# Mutating a minibinder against a plasmid stabilisation system protein

The target was the plasmid stabilisation system protein of Magnetospirillum gryphiswaldense, or possibly one domain of it.

Target sequence: MIVEFTELAQQDVRDVLRQTNDQFGSRQLRRYAALFDTAQALLGEDAERPGSLDRSDLLPGIRLFHLELAAGKTGAASHCLYYQVGTLSDETQGVIVLRVLHQRMEPTPHLAKALQQG

Starting binder: NAEDKLSEEDEDKLFQFFQKGEDLMYKYPGDIKKVLEAVKKEFKELEKEIDDYEEVEDEVENFISNLEKLQ

Predicted starting complex, target first:
């Protein structure tokens, strides 16, 4: 299944990687970049894979993939991909990543913004 | 540089240290003095636990310096 990141989600990833590099250095930057690549591959294989969560309580059809699942170890990452299965720009079914948010952020206002722009 | 040679175990310990620092900032919002006291205590433990601490010294010192700027 194809995985697309919205413009807002792409900006989220750039911001996370920039902040990671500035705060923690290039070692953590490279580790985190690889984790996002792994997460994209895993979601493409199975959008409802074990460990991912149904978060329809936040917005209908929203799912959560905690980046630690890409690392294979609890506590090994601090960010969450919020996504849905839906119709892509080429009209095929795929995974659409709406936001990438720190695990301590309240997701509702950020998800609401993604829907207004999306 | 030896950044790619750091063991997975040491990388996990380094990341756990950074996570604790972030958690302390959320636990004591606006109390940077208390956060710094706790982070410096965790730093002493990290120094003992990481085999190749000199490989990550700049990253750790940069993090602590960024917290000190918030005082």
């Amino acid at each position: 299944m194809i995985v697309e990141f919205t413009e807002l989600a792409q900006q989220d990833v750039r911001d996370v990687l920039r902040q990671t590099n500035d705060q923690f250095g290039s070692r953590q930057l490279r580790r985190y970049a690889a984790l996002f690549d792994t997460a994209q591959a895993l979601l493409g294989e199975d959008a409802e894979r074990p460990g991912s969560l149904d978060r329809s309580d936040l917005l209908p059809g929203i799912r959560l993939f905690h980046l630690e699942l890409a690392a294979g170890k609890t506590g090994a990452a601090s960010h969450c991909l919020y996504y849905q299965v839906g119709t892509l720009s080429d009209e095929t079914q795929g995974v659409i990543v709406l936001r990438v948010l720190h695990q301590r952020m309240e997701p509702t206002p950020h998800l609401a913004k993604a829907l207004q722009q999306g | 540089n030896a950044e790619d040679k750091l063991s997975e175990e040491d990388e996990d310990k380094l990341f756990q240290f950074f996570q604790k620092g972030e958690d302390l900032m959320y636990k004591y919002p606006g109390d940077i003095k208390k956060v710094l006291e706790a982070v410096k205590k965790e730093f002493k433990e990290l120094e003992k636990e990481i085999d190749d601490y000199e490989e990550v010294e700049d990253e750790v010192e940069n993090f602590i310096s960024n917290l000190e700027k918030l005082q």

All structures here were computed, and every verdict on binding is a prediction rather than a measurement.

Trial 1. Adding Q19V to the starting binder was predicted to make binding much tighter. Gln19, in the binder's first helix, had hydrogen-bonded to target Ser78, whereas valine packed against Ala76 and Ala77 in the same loop. Binder Phe15 moved off those alanines and onto target Gln28, Glu11 gained a backbone hydrogen bond to target Arg31, and Asp12 lost its salt bridge to target Lys73. A compact nonpolar side chain probably suited the alanine patch and let the helix settle differently. This variant became the template, the design on which further mutations were made.

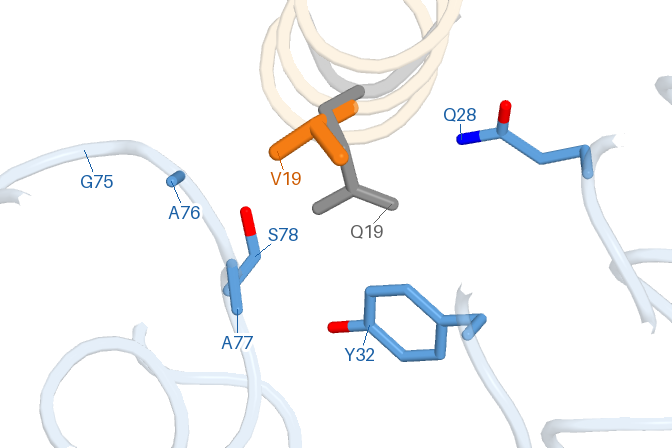
Q19V near target Ala76, Ala77 and Ser78, with the old binder laid onto the new pose, the old side chain in gray, the new one in orange and target residues in blue. These views use one predicted model apiece and draw its polar contacts as dashes; the text counts only contacts that most of the models share.

Trial 2. Grafting F18H onto the template greatly loosened its modelled grip. Phe18, also in the first helix, had rested against target Phe24 and Gln28. Histidine kept only the Phe24 contact, and binder Phe15 lost its backbone hydrogen bond to Gln28. The smaller, more polar ring may have covered this surface too poorly, and Phe18 stayed.

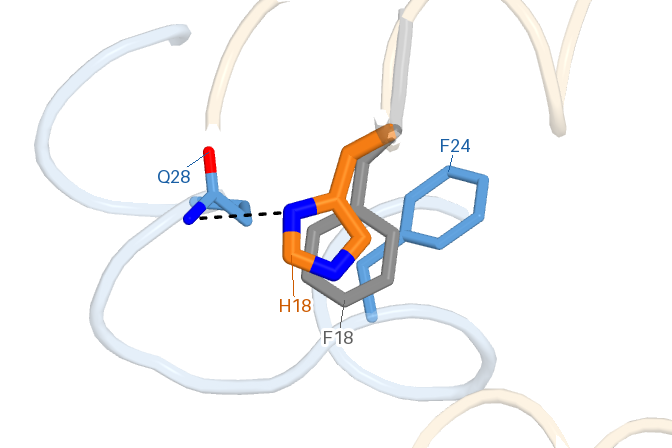
F18H beside target Phe24 and Gln28.

Trial 3. When F63Y was applied, predicted binding went up. In the binder's third helix, tyrosine lay against target Phe24 just as phenylalanine had, while binder Glu22 recovered a hydrogen bond to target His102 seen in the starting design. The added hydroxyl had no evident partner, so the benefit may have been indirect. Tyr63 joined Val19 in the template.

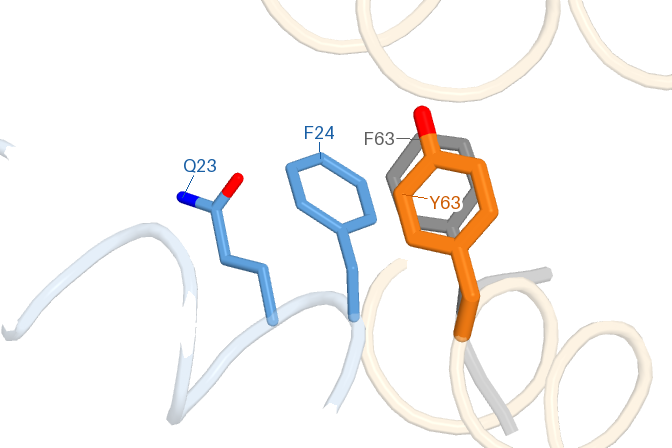
F63Y beside target Gln23 and Phe24.

Trial 4. In terms of computed binding, the F18I variant was badly impaired. It gave no reliable bound structure, so its contacts could not be read. Isoleucine is hydrophobic, but its branched shape was probably a poor substitute for the flat ring that had lain against target Phe24 and Gln28. The mutation was dropped.

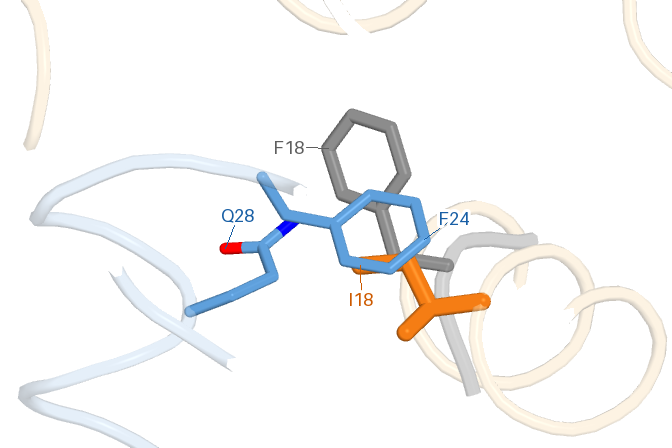
F18I with target Phe24 and Gln28.

Trial 5. With F15H, predicted binding held about steady. Phe15, in the first helix, had packed against target Gln28, Arg31, Tyr32 and Leu35. Histidine lost Leu35 but kept the others, reached Ala76, and added hydrogen bonds to Gln28 and the Ala76 backbone. Elsewhere, binder Glu11 lost its backbone hydrogen bond to Arg31. The new polar contacts seemed roughly to offset the losses, and the template kept Phe15.

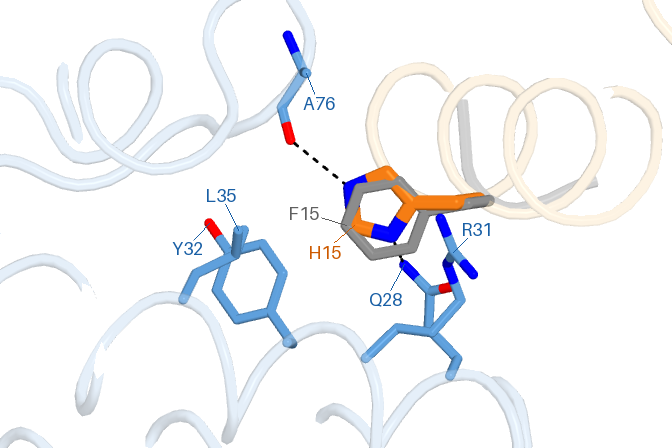
F15H among target Gln28, Arg31, Tyr32, Leu35 and Ala76.

Trial 6. Variant K27E behaved in the model as a severely compromised binder. Lys27, in the first helix, had sat against target Arg104 despite their like charges, and glutamate turned that pairing into a salt bridge. Farther along the helix, however, Glu11 and Asp12 lost their bonds to target Arg31, and Phe15 lost its backbone hydrogen bond to Gln28. The attractive local pairing may have pulled the helix out of position, and Lys27 was retained.

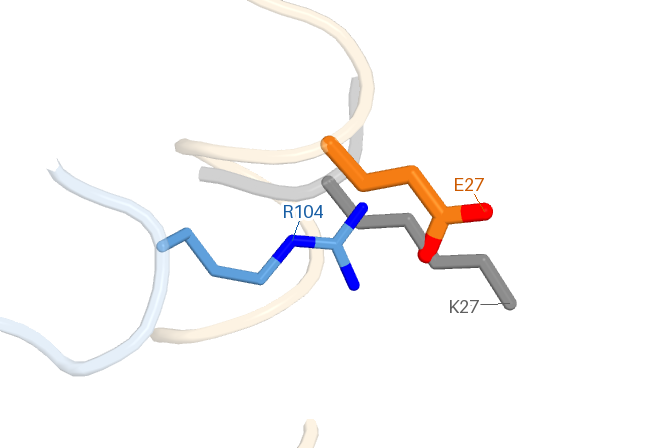
K27E next to target Arg104.

Trial 7. Adding F15Y was expected to make binding far weaker, and the model could not place this variant on the target with confidence. Phenylalanine had fitted among target Gln28, Arg31, Tyr32 and Leu35. Since histidine was tolerated, polarity alone was an unlikely cause, and the extra length of tyrosine may have been too much for the site. The template did not change.

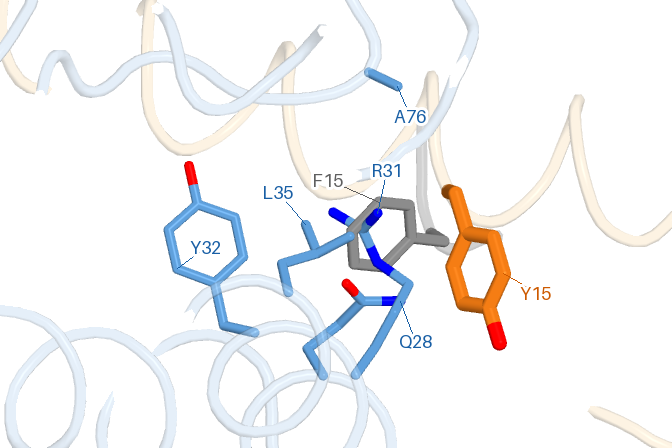
F15Y with target Gln28, Arg31, Tyr32, Leu35 and Ala76.

Trial 8. Grafting F18Y onto the template left its predicted grip essentially unchanged. Tyrosine preserved the packing against target Phe24 and Gln28, while binder Leu14 picked up target Arg27 and Gln16 picked up target Ala76. Unlike position 15, this site apparently had room for a hydroxyl. With no clear gain, the mutation was not carried forward.

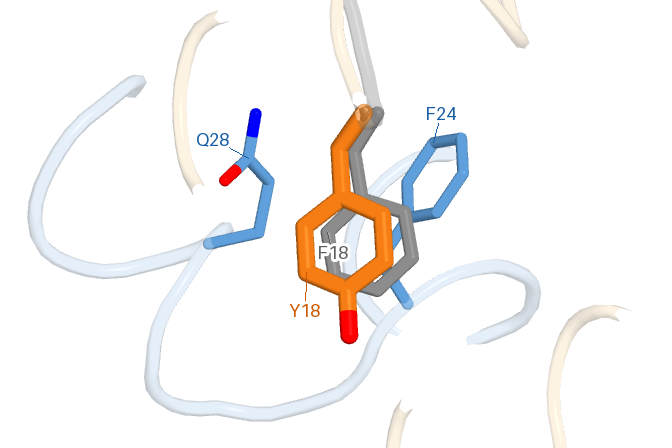
F18Y beside target Phe24 and Gln28.

Trial 9. When L6W was applied, computed binding fell sharply. Leu6, in the loop before the binder's first helix, had only grazed target Arg27, and tryptophan packed against it more fully. An indole ring can pair well with arginine, so the contacts did not explain the drop. The bulky ring might have disturbed the binder's own packing. Leu6 stayed.

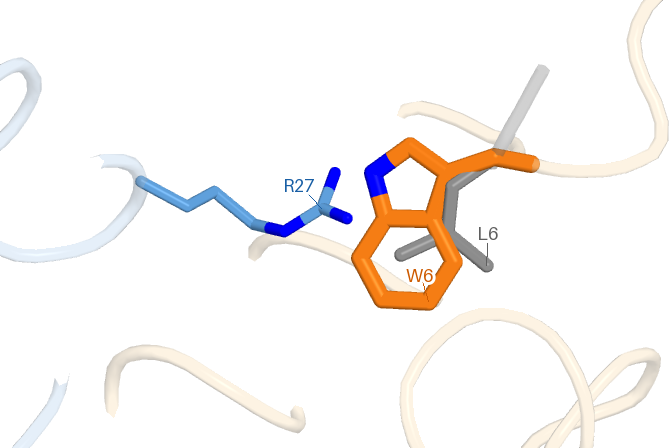
L6W next to target Arg27.

Trial 10. As for predicted binding, the Q16K variant was about level with the template. Gln16, in the first helix, had leaned on target Lys73. Lysine kept that contact and reached Ala76, which binder Phe15 now touched too. Any gain in packing may have been cancelled by placing a positive charge beside Lys73, and the mutation was set aside.

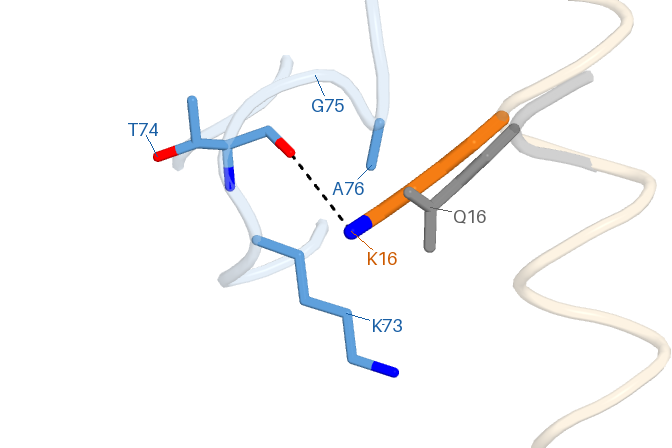
Q16K along target Lys73, Thr74, Gly75 and Ala76.

Trial 11. With Y26L, modelled binding weakened greatly, and no dependable arrangement of the complex emerged. Tyr26, late in the first helix, had spread across target His102, Arg104 and Met105. Leucine presumably lacked the reach and the broad aromatic face to cover that patch. Tyr26 remained in the template.

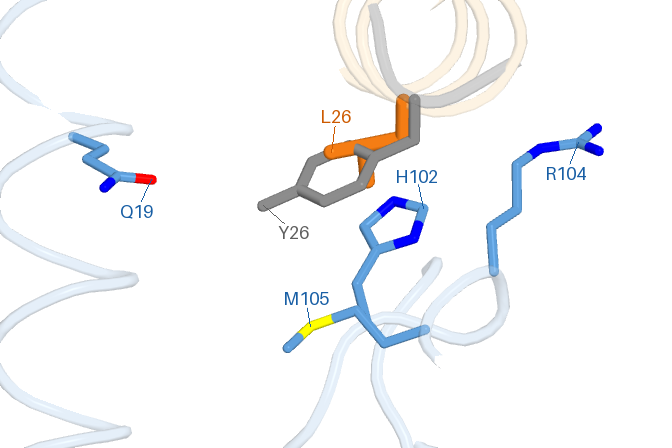
Y26L laid onto the earlier design's pose, with target Gln19, His102, Arg104 and Met105.

Trial 12. Variant Y26T was predicted to be a much poorer binder. Threonine still touched target His102 and Arg104 but lost Met105, and a new backbone hydrogen bond from binder Glu3 to target Arg27 did not make up the difference. Together with the leucine result, this suggested that the large ring mattered, and that neither a hydroxyl nor a nonpolar chain could replace it. The mutation was discarded.

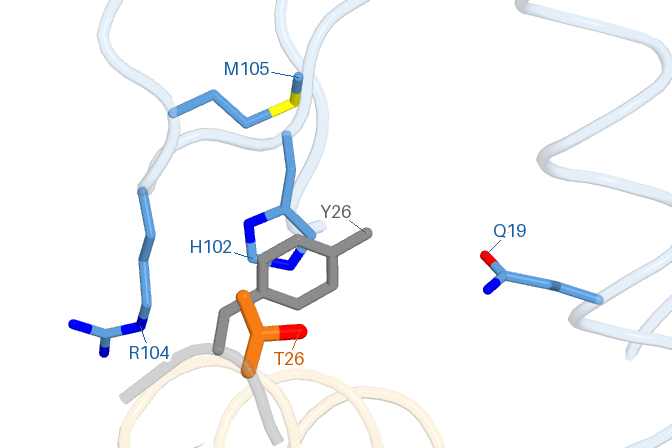
Y26T with target Gln19, His102, Arg104 and Met105.

Trial 13. Adding Q16A was expected to make binding weaker. Alanine gave up glutamine's contact with target Lys73 and only brushed Gly75, while binder Val19 lost its packing against target Tyr32. Position 16 seemed to need enough length to reach the Lys73 side chain, as glutamine and lysine both did. Alanine was not adopted.

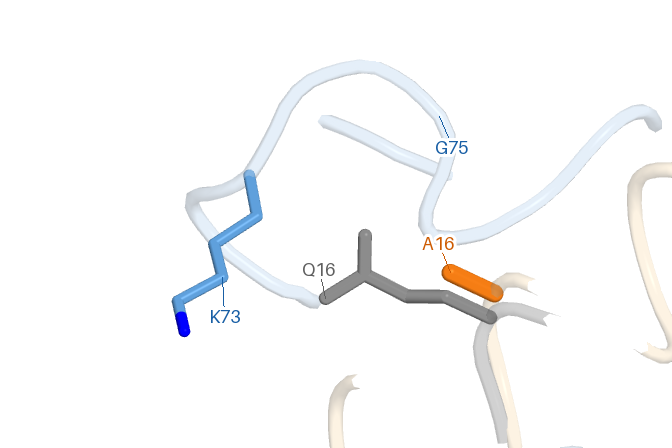
Q16A near target Lys73 and Gly75.

Trial 14. Grafting F18E onto the template loosened its computed grip drastically. Glutamate touched target Phe24 and Gln28, as phenylalanine had, so the identity of the partners did not account for the loss. A likely cost was replacing an aromatic ring with a carboxylate, which prefers water to the face of Phe24. The template kept Phe18.

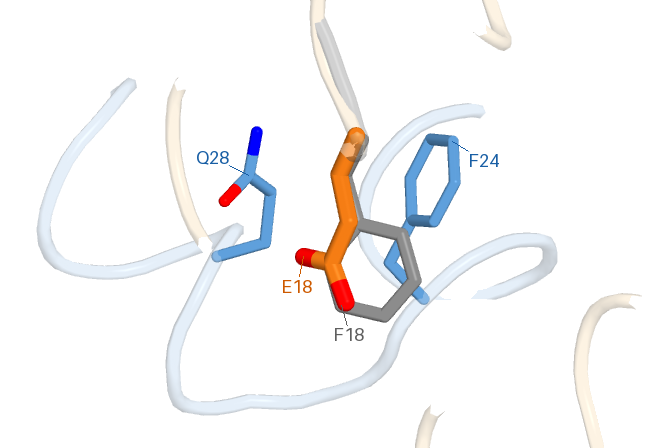
F18E beside target Phe24 and Gln28.

Trial 15. When F18M was applied, predicted binding dropped steeply. Methionine kept target Phe24 and Gln28 and also reached Thr20, but its neighbours suffered. Binder Phe15 lost its backbone hydrogen bond to Gln28, Val19 came away from target Tyr32, and Glu22 left Phe24. A flexible chain apparently could not support the interface as the six-membered ring of phenylalanine or tyrosine did, and the mutation was dropped.

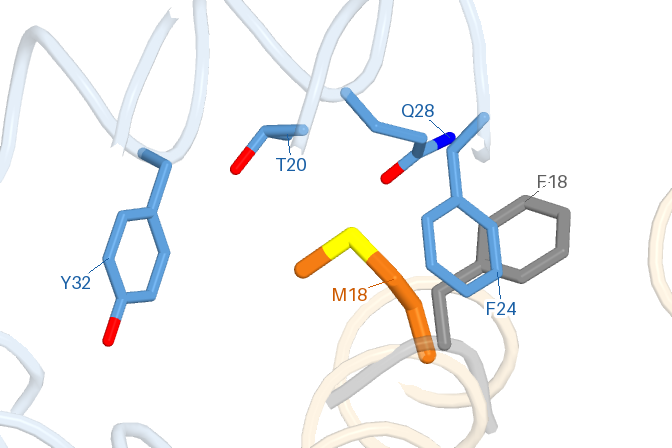
F18M among target Thr20, Phe24, Gln28 and Tyr32.

Trial 16. In predicted binding, the Q16L variant was improved. Leucine retained glutamine's contact with target Lys73 and added Ala76, while binder Phe15 traded target Leu35 for Ala76. Lysine at position 16 had reached the same partners without a gain, so the difference probably lay in chemistry. Leucine could cover Ala76 and the hydrocarbon stem of Lys73 without bringing a like charge. Leu16 entered the template.

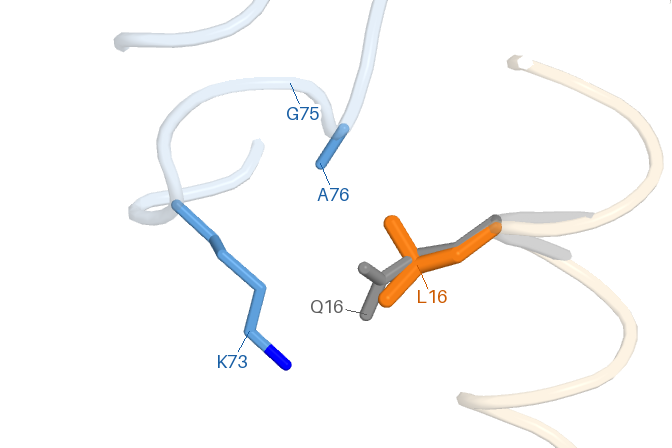
Q16L against target Lys73, Gly75 and Ala76.

Trial 17. With E55H, computed binding stayed roughly where it was. Glu55, in the binder's third helix, made only glancing contact with target Arg27, and the same was true of histidine. The position was probably too peripheral for the lost charge to matter, and Glu55 was left in place.

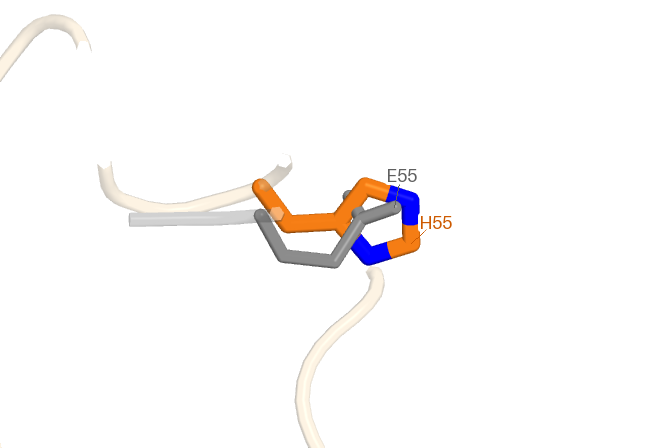
E55H, with no target residue close enough to be drawn.

The best design overall carried Q19V, F63Y and Q16L. It was predicted to bind far better than the starting binder, and its interface was modelled with confidence.

Final binder: NAEDKLSEEDEDKLFLFFVKGEDLMYKYPGDIKKVLEAVKKEFKELEKEIDDYEEVEDEVENYISNLEKLQ

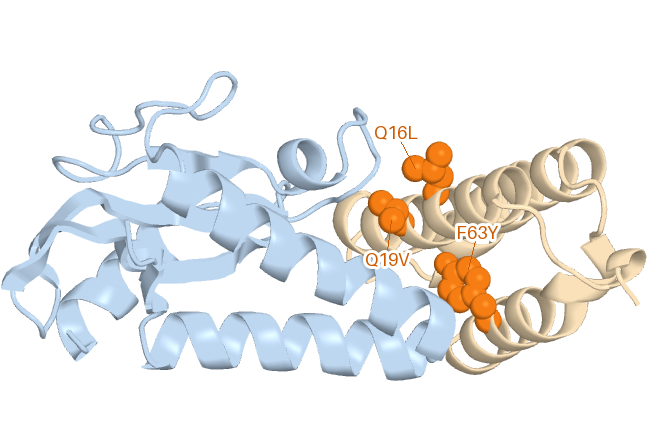
The whole final complex, with the target in pale blue, the binder in pale orange and the side chains that differ from the start as orange spheres.

For this target, the predictions favored an interface carried mainly by the binder's first helix, with nonpolar side chains facing the target loop from Lys73 to Ala77. That meant valine at binder position 19, against Tyr32, Ala76 and Ala77, and leucine at 16, against Lys73 and Ala76.

They also favored rings matched to each site. Position 18 wanted phenylalanine or tyrosine against target Phe24 and Gln28. Position 15 accepted phenylalanine or histidine among target Gln28, Arg31 and Tyr32. Tyrosine did best at 26, across target His102, Arg104 and Met105, and at 63, against target Phe24. Around these, the final model paired binder acids with target arginines: Glu11 and Glu59 with Arg27, Asp12 with Arg31, and Asp23 with Arg104, though none of those acids was tested by mutation.

The predictions argued against histidine or nonaromatic residues at binder position 18, smaller side chains at 26, tyrosine at 15, alanine at 16, tryptophan at 6 and glutamate at 27. An extra contact or salt bridge was not enough by itself, and the favored binder kept its whole first helix seated, from target Arg31 at one end to Arg104 at the other.